Side chains at the interface between a minibinder and Rpo4

The target is Rpo4, a subunit of the DNA-directed RNA polymerase of the archaeal order Methanomicrobiales. Its site combines an exposed strand with neighboring helices that carry both nonpolar and charged side chains.

The target sequence is: MKVKKIISEDMMTLPELREELIAIRENRSNGEEGEDTARSISYELRKSIDHADSLSKCSVETAKSLLAILGSMEKTKPEIACRIVNIMPKSRDEIRAIYAKERFTLLPEDLDQILDTLHKFE

The starting binder, 63 residues long, is: GEVKIKEIPISEEEFDSFEDELDGRPYLQYIDKDGNIVELSVEKRKEDGIPDYYVIARIFLKN

A model of the two together, with the target as the first chain:
């Protein structure tokens, strides 16, 4: 068996995944409708879209804006920013849970800054 | 061939929901806009004893 070479690993938010899947679906609507194989893959694509849609808490535009703002914060590394966007926490306790693995202390000011940022986008 | 990986951090509740959708399959598969095969799966990682959960997209590049 040949080993596959991994050339990149990046973070992505659920709204971003949803946008990508929808773009694929729209291209297929305008393009080929190959019968058996395309229909099987279209079924799994539809399931993937339905699932990503049910879990997404904000639009892709909101997600990108939030990632930019959260990523500017000292205590918010990329994976944490993605997790915040995917969960859209509503309380200090939910934010603390997202940071549970971090070895630094979140101050009340840090928690409120994150909540204030999220509230700007609902 | 070459593979790109996208990691989508999720909650335990979202992991359980994706796992239910998989219904025993190892992944869901589709073809992206560039013609690459994509596999969507879920993964639980335990680093430092605290579990983290992800949706993993493995993008298998053509050639």
């Amino acid at each position: 068996m040949k080993v596959k070479k991994i050339i990149s690993e990046d973070m992505m938010t659920l709204p971003e995944l949803r946008e990508e899947l929808i773009a694929i679906r729209e291209n297929r609507s305008n393009g080929e409708e190959g019968e058996d194989t395309a229909r099987s893959i279209s079924y799994e694509l539809r399931k993937s879209i339905d699932h990503a849609d049910s879990l997404s808490k904000c639009s892709v535009e909101t997600a990108k804006s939030l990632l930019a703002i959260l990523g500017s914060m000292e205590k918010t590394k990329p994976e944490i920013a993605c997790r915040i966007v995917n969960i859209m926490p509503k309380s200090r306790d939910e934010i603390r849970a997202i940071y549970a693995k971090e070895r630094f202390t979140l101050l009340p000011e840090d928690l409120d800054q994150i909540l204030d940022t999220l509230h700007k986008f609902e | 061939g070459e593979v790109k990986i996208k990691e989508i951090p999720i909650s335990e509740e979202e992991f359980d929901s994706f796992e239910d959708e998989l219904d025993g399959r190892p992944y869901l598969q589709y073809i992206d806009k560039d013609g690459n095969i994509v596999e969507l799966s879920v993964e639980k990682r335990k680093e430092d004893g605290i579990p983290d959960y992800y949706v993993i997209a493995r993008i298998f590049l053509k050639n």

The binder's first strand pairs through backbone hydrogen bonds with the target between Lys5 and Met12. Its helix lies against target His51 and Leu55, and its second strand meets target Leu21, Ile24 and Leu45. Nothing here is measured: all structures and outcomes are computed predictions. Each round mutates the incumbent, the best design so far.

Round 1 makes Y30F in the binder's second strand, where Tyr30 rests on target Leu21, Ile24 and Leu45. Compared with the start, the variant is predicted to bind better, and it becomes the incumbent. Phe30 touches the same residues, so the likely benefit is removing a polar hydroxyl from nonpolar surroundings while keeping the ring.

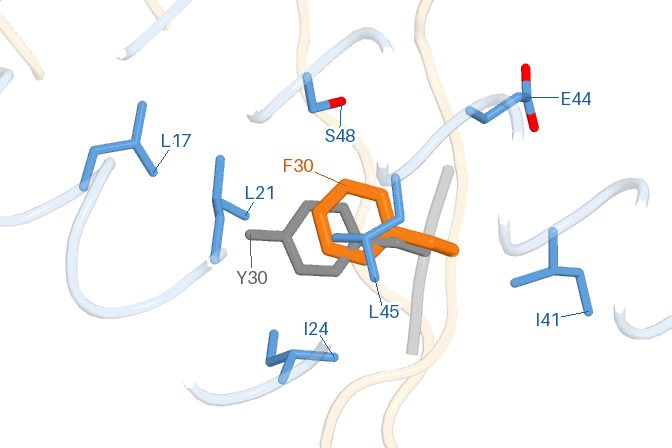
Y30F near target Leu21, Ile24 and Leu45, with the old side chain gray, the new one orange and target residues blue. These views use one predicted model apiece and draw its polar contacts as dashes; only those that persist from model to model count as bonds in the text.

Round 2 makes S17T in the binder's helix, where Ser17 only grazes target His51 and Leu55. Adding this mutation should make predicted binding far weaker, so serine stays. Thr17 presses against target His51, while the backbone hydrogen bond from binder Phe18 to that histidine disappears. The branched side chain may fit poorly here and shift the helix.

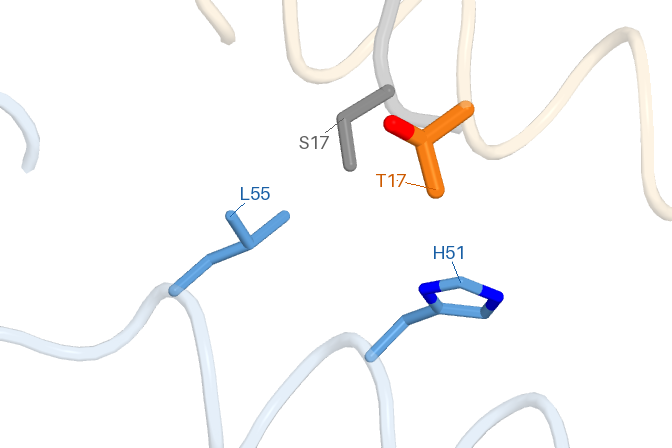
S17T beside target His51 and Leu55.

Round 3 makes D52W in the binder's fourth strand. Asp52 forms a salt bridge with target Lys101 but also sits near the negative charge of target Glu79. What the mutation produces in the prediction is essentially unaltered binding, and it is not kept. Trp52 lies against target Arg83, Ile98, Ala100 and Lys101. Broader packing and relief of repulsion may offset the loss of aspartate's salt bridge.

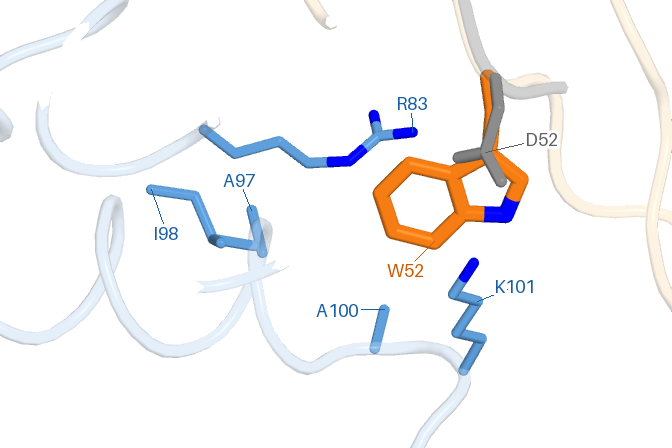
D52W with target Arg83, Ile98, Ala100 and Lys101.

Round 4 makes I5N+F30V. Binder Ile5 touches target Ile6 and Glu9 and pairs its backbone with target Ser8 and Asp10, while binder Phe30 covers the patch around target Leu21. The pair is expected to weaken binding greatly and is dropped. The variant cannot be placed reliably on the target, so there are no new contacts to read. Both mutations remove nonpolar surface, but their effects cannot be separated.

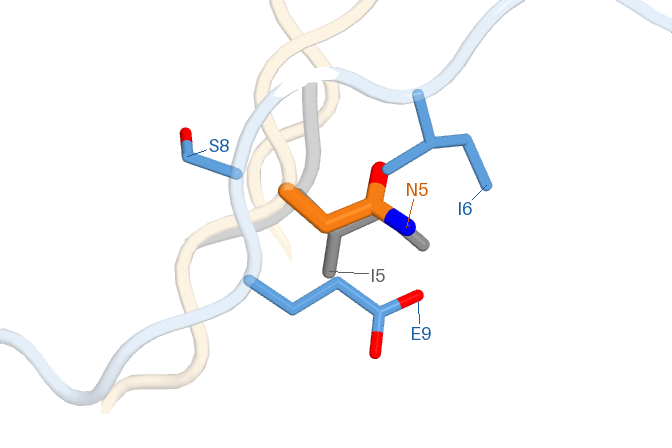
I5N with target Ile6, Ser8 and Glu9.

Round 5 makes F30T alone, replacing the binder ring that touches target Leu21, Ile24 and Leu45. Against the incumbent, its predicted binding is judged far worse, and Phe30 remains. Thr30 retains target Leu21 and hydrogen-bonds to the backbone of target Ile22, but loses Ile24 and Leu45. A small polar side chain apparently cannot replace the ring's coverage, even with a new hydrogen bond.

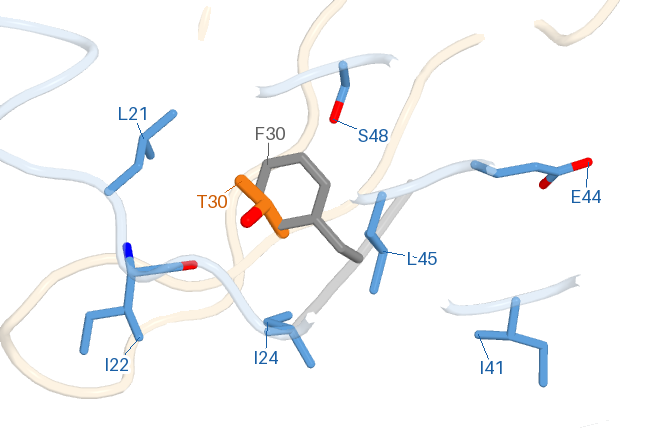
F30T among target Leu21, Ile22, Ile24 and Leu45.

Round 6 makes K4Y in the binder's first strand, where Lys4 leans on target Ile7. This change should make modelled binding weaker, so it is set aside. Tyr4 still touches target Ile7, but neighboring binder Val3 loses contact with target Lys4. The ring may disturb local packing, though the contacts offer little explanation.

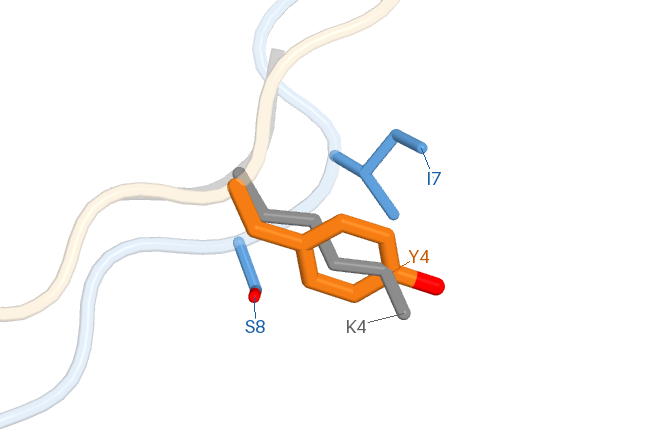
K4Y beside target Ile7 and Ser8.

Round 7 makes F30I+D32V in the binder's second strand. Phe30 spans target Leu21, Ile24 and Leu45, and binder Asp32 also touches that Ile24. The computed result is much weaker binding, and the incumbent stands. Val32 keeps target Ile24, but Ile30 reaches only target Leu45. Reduced coverage is a plausible cause, as with threonine, although D32V may contribute.

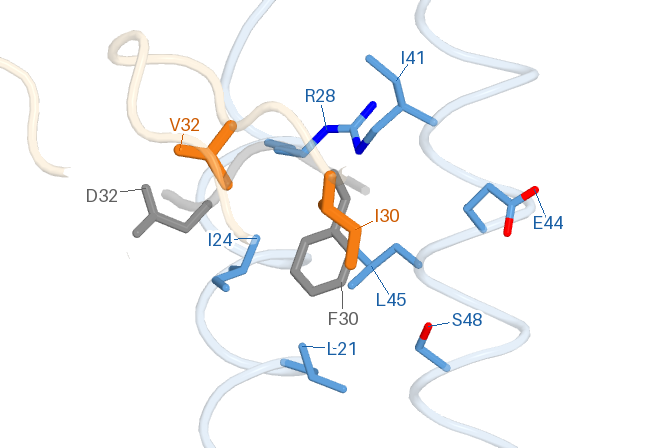
F30I+D32V with target Leu21, Ile24, Arg28 and Leu45.

Round 8 makes F18L in the binder's helix. Phe18 contacts target His51 and hydrogen-bonds to it through the backbone. F18L is expected to weaken binding and is not carried forward. Leu18 still touches the histidine, but the hydrogen bond is gone, as is the contact between binder Ser11 and target Ile87. A flat ring probably seats this helix better than a branched chain does.

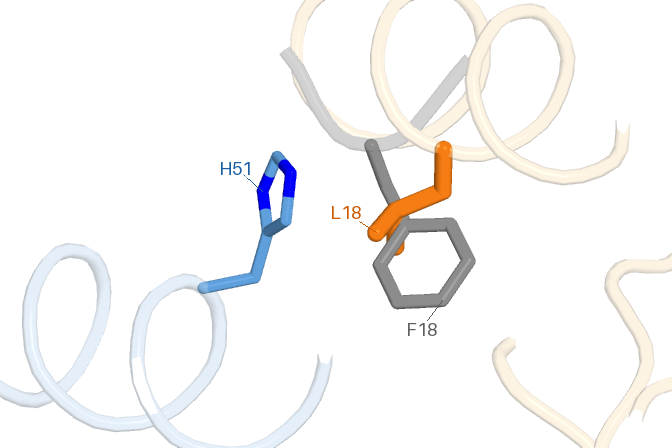
F18L beside target His51.

Round 9 makes G1E+S17L. Binder Gly1 pairs its backbone with target Lys5, and binder Ser17 just brushes target His51 and Leu55. Set against the incumbent, this variant has worse predicted binding, and neither mutation is kept. Glu1 adds a backbone hydrogen bond with target Val3, while binder Leu17 makes little contact despite its size. Binder Phe60 loses target Lys4, but the contacts do not reveal which mutation is costly.

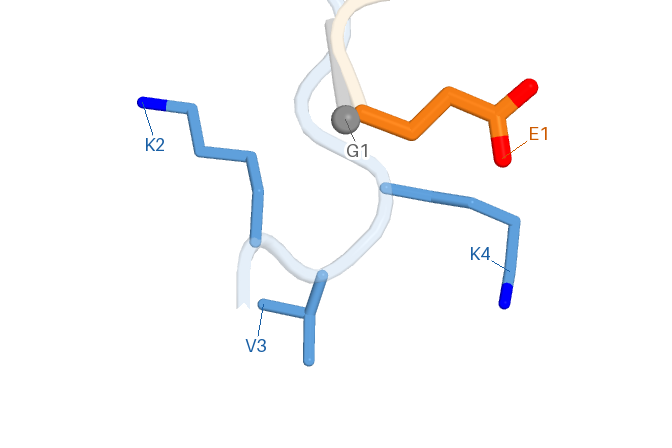
G1E with target Lys2, Val3 and Lys4.

Round 10 makes K6E in the binder's first strand. Lys6 forms a salt bridge with target Asp10 and lies against target Met12. Reversing the charge should make predicted binding weaker, so lysine stays. Glu6 retains the methionine contact but puts a negative charge beside target Asp10. Exchanging attraction for repulsion is the likely cost.

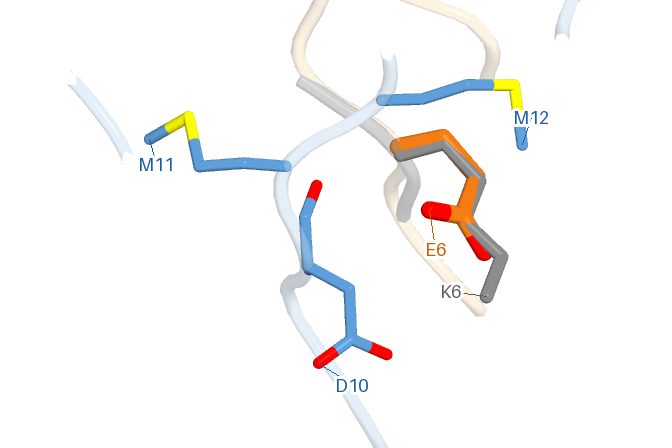
K6E with target Asp10, Met11 and Met12.

Round 11 makes E14Q+F18N in the binder's helix. Glu14 touches target Leu55 and forms a salt bridge with target Lys57, while Phe18 meets target His51. Together the mutations produce much weaker computed binding and are discarded. Gln14 trades the salt bridge for a hydrogen bond to the backbone of target Asn86. Asn18 touches and hydrogen-bonds to target His51, but binder Glu21 loses target Lys47 and His51. The new polar contacts seem a poor substitute for the ring, the charge, or both.

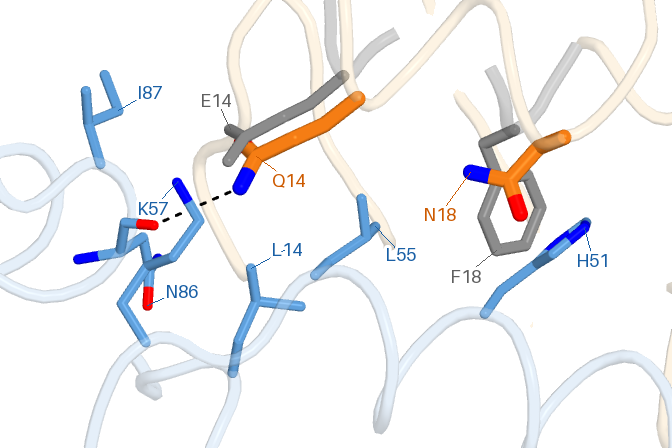
E14Q+F18N with target His51, Leu55, Lys57 and Asn86.

Round 12 makes E7Y in the binder's first strand. Glu7 pairs its backbone with target Asp10 and Met12, and its side chain touches target Met11 and the similarly charged Glu9. E7Y is expected to improve binding and joins Y30F in the incumbent. Tyr7 preserves those contacts and hydrogen-bonds to target Glu9. It probably helps by replacing a repulsive charge with a neutral side chain that packs well.

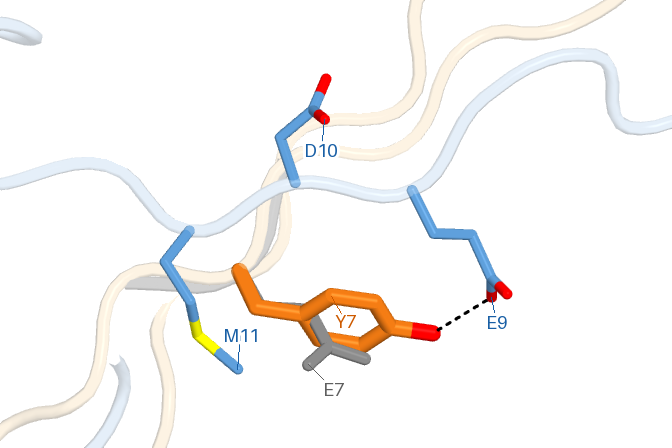
E7Y with target Glu9, Asp10 and Met11.

Round 13 makes E14M+A57L. Binder Glu14 contacts target Leu55 and Lys57, whereas Ala57, in the binder's fourth strand, has no consistent target contact. Compared with the incumbent, the variant is predicted to bind better, and both mutations are kept. Met14 gives up the salt bridge and nestles among target Leu14, Leu55 and Ile87. Binder Leu57 reaches target Met12 and Leu17, and binder Phe18 gains target Leu14 and Leu55. Added nonpolar packing seems to outweigh the lost polar contacts, which include the hydrogen bonds from binder Tyr7 to target Glu9 and from binder Phe18 to target His51. Neither mutation can be credited alone.

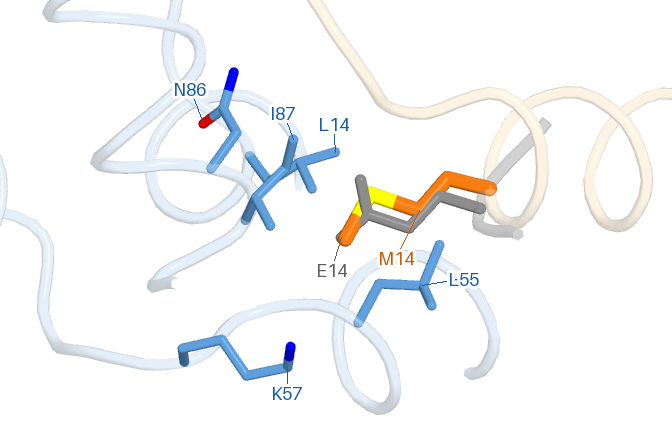
E14M among target Leu14, Leu55, Lys57 and Ile87.

Round 14 makes I5A, shortening the binder side chain that touches target Ile6 and Glu9. This should make little difference to predicted binding, and Ile5 is retained. Ala5 loses both side-chain contacts but keeps its backbone pairing with target Ser8 and Asp10. That suggests the backbone matters more here than the size of the side chain.

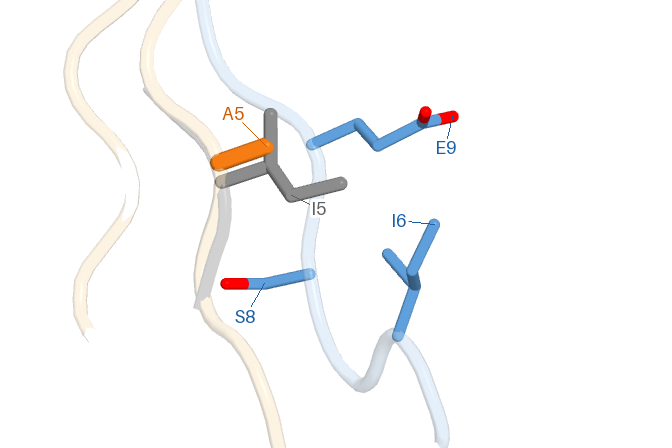
I5A with target Ile6, Ser8 and Glu9.

Round 15 makes I5M+F60Y. Binder Ile5 again starts against target Ile6 and Glu9, and Phe60, in the binder's fourth strand, rests on target Lys4. The modelled result is about the same binding, so the incumbent holds. Met5 and Tyr60 reproduce the contacts of the residues they replace, consistent with both positions tolerating conservative changes.

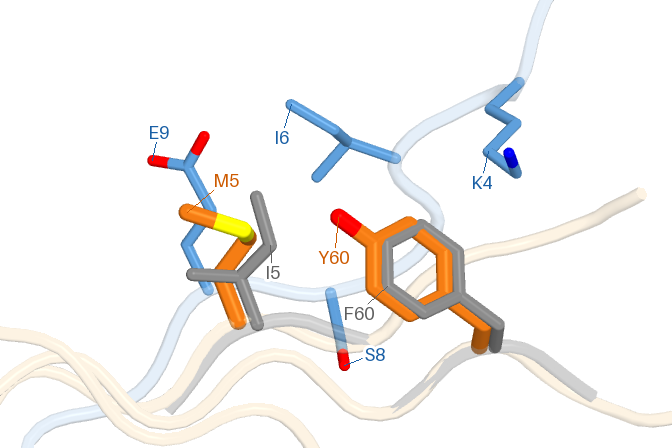
I5M+F60Y with target Lys4, Ile6 and Glu9.

Round 16 makes F18R+R25K. Binder Phe18 now lies against target Leu14, His51 and Leu55, and Arg25, in a binder loop, forms a salt bridge with target Glu44. The pair is expected to weaken binding greatly and is rejected. Lys25 keeps the salt bridge. Arg18 hydrogen-bonds to target His51 but loses target Leu14, and binder Ser17 loses its own hydrogen bond to that histidine. A charge among the leucines is the likelier problem, though this round does not isolate it.

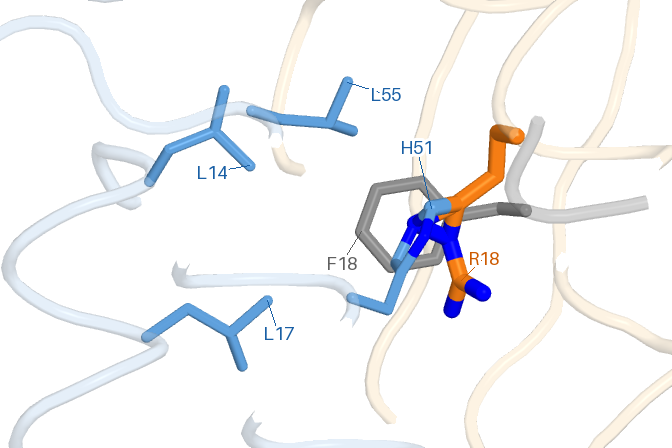
F18R with target Leu14, Leu17, His51 and Leu55.

The best design of the series carries E7Y+E14M+Y30F+A57L. It is predicted to bind far better than the start, with a confidently modelled interface.

Its sequence is: GEVKIKYIPISEEMFDSFEDELDGRPYLQFIDKDGNIVELSVEKRKEDGIPDYYVILRIFLKN

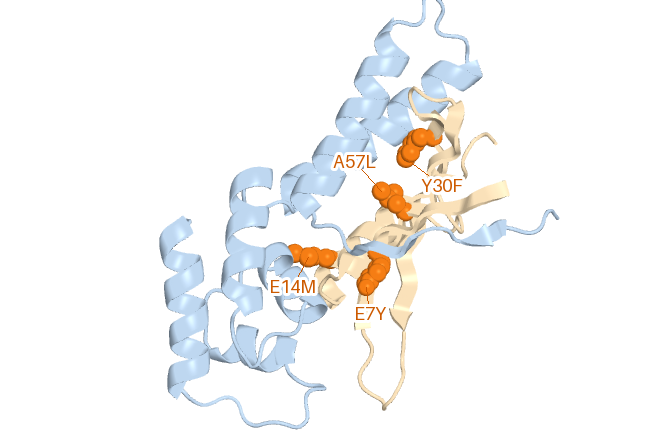
The whole final complex, with the target pale blue, the binder pale orange and the side chains that differ from the start as orange spheres.

Against this target, the predictions favor a binder strand that pairs with the target's through the backbone of binder positions 1, 3, 5 and 7. Its side chains should suit the acidic neighbors: lysine at position 6 beside target Asp10, and neutral tyrosine at position 7 beside target Glu9. Binder position 5 tolerates alanine, and position 52 accepts either aspartate or tryptophan.

On the target's helices, the predictions favor broad nonpolar coverage. Phenylalanine is the best residue tried at binder position 30, against target Leu21, Ile24 and Leu45, and at binder position 18, against target Leu14, His51 and Leu55. Binder Met14 and Leu57, tested only together, extend that packing, while position 17 does best as a small serine. The predictions disfavor glutamate at binder positions 6 and 7, tyrosine at 4, threonine at 17, and variants that give up either ring at 18 or 30, even when the replacement offers a new hydrogen bond.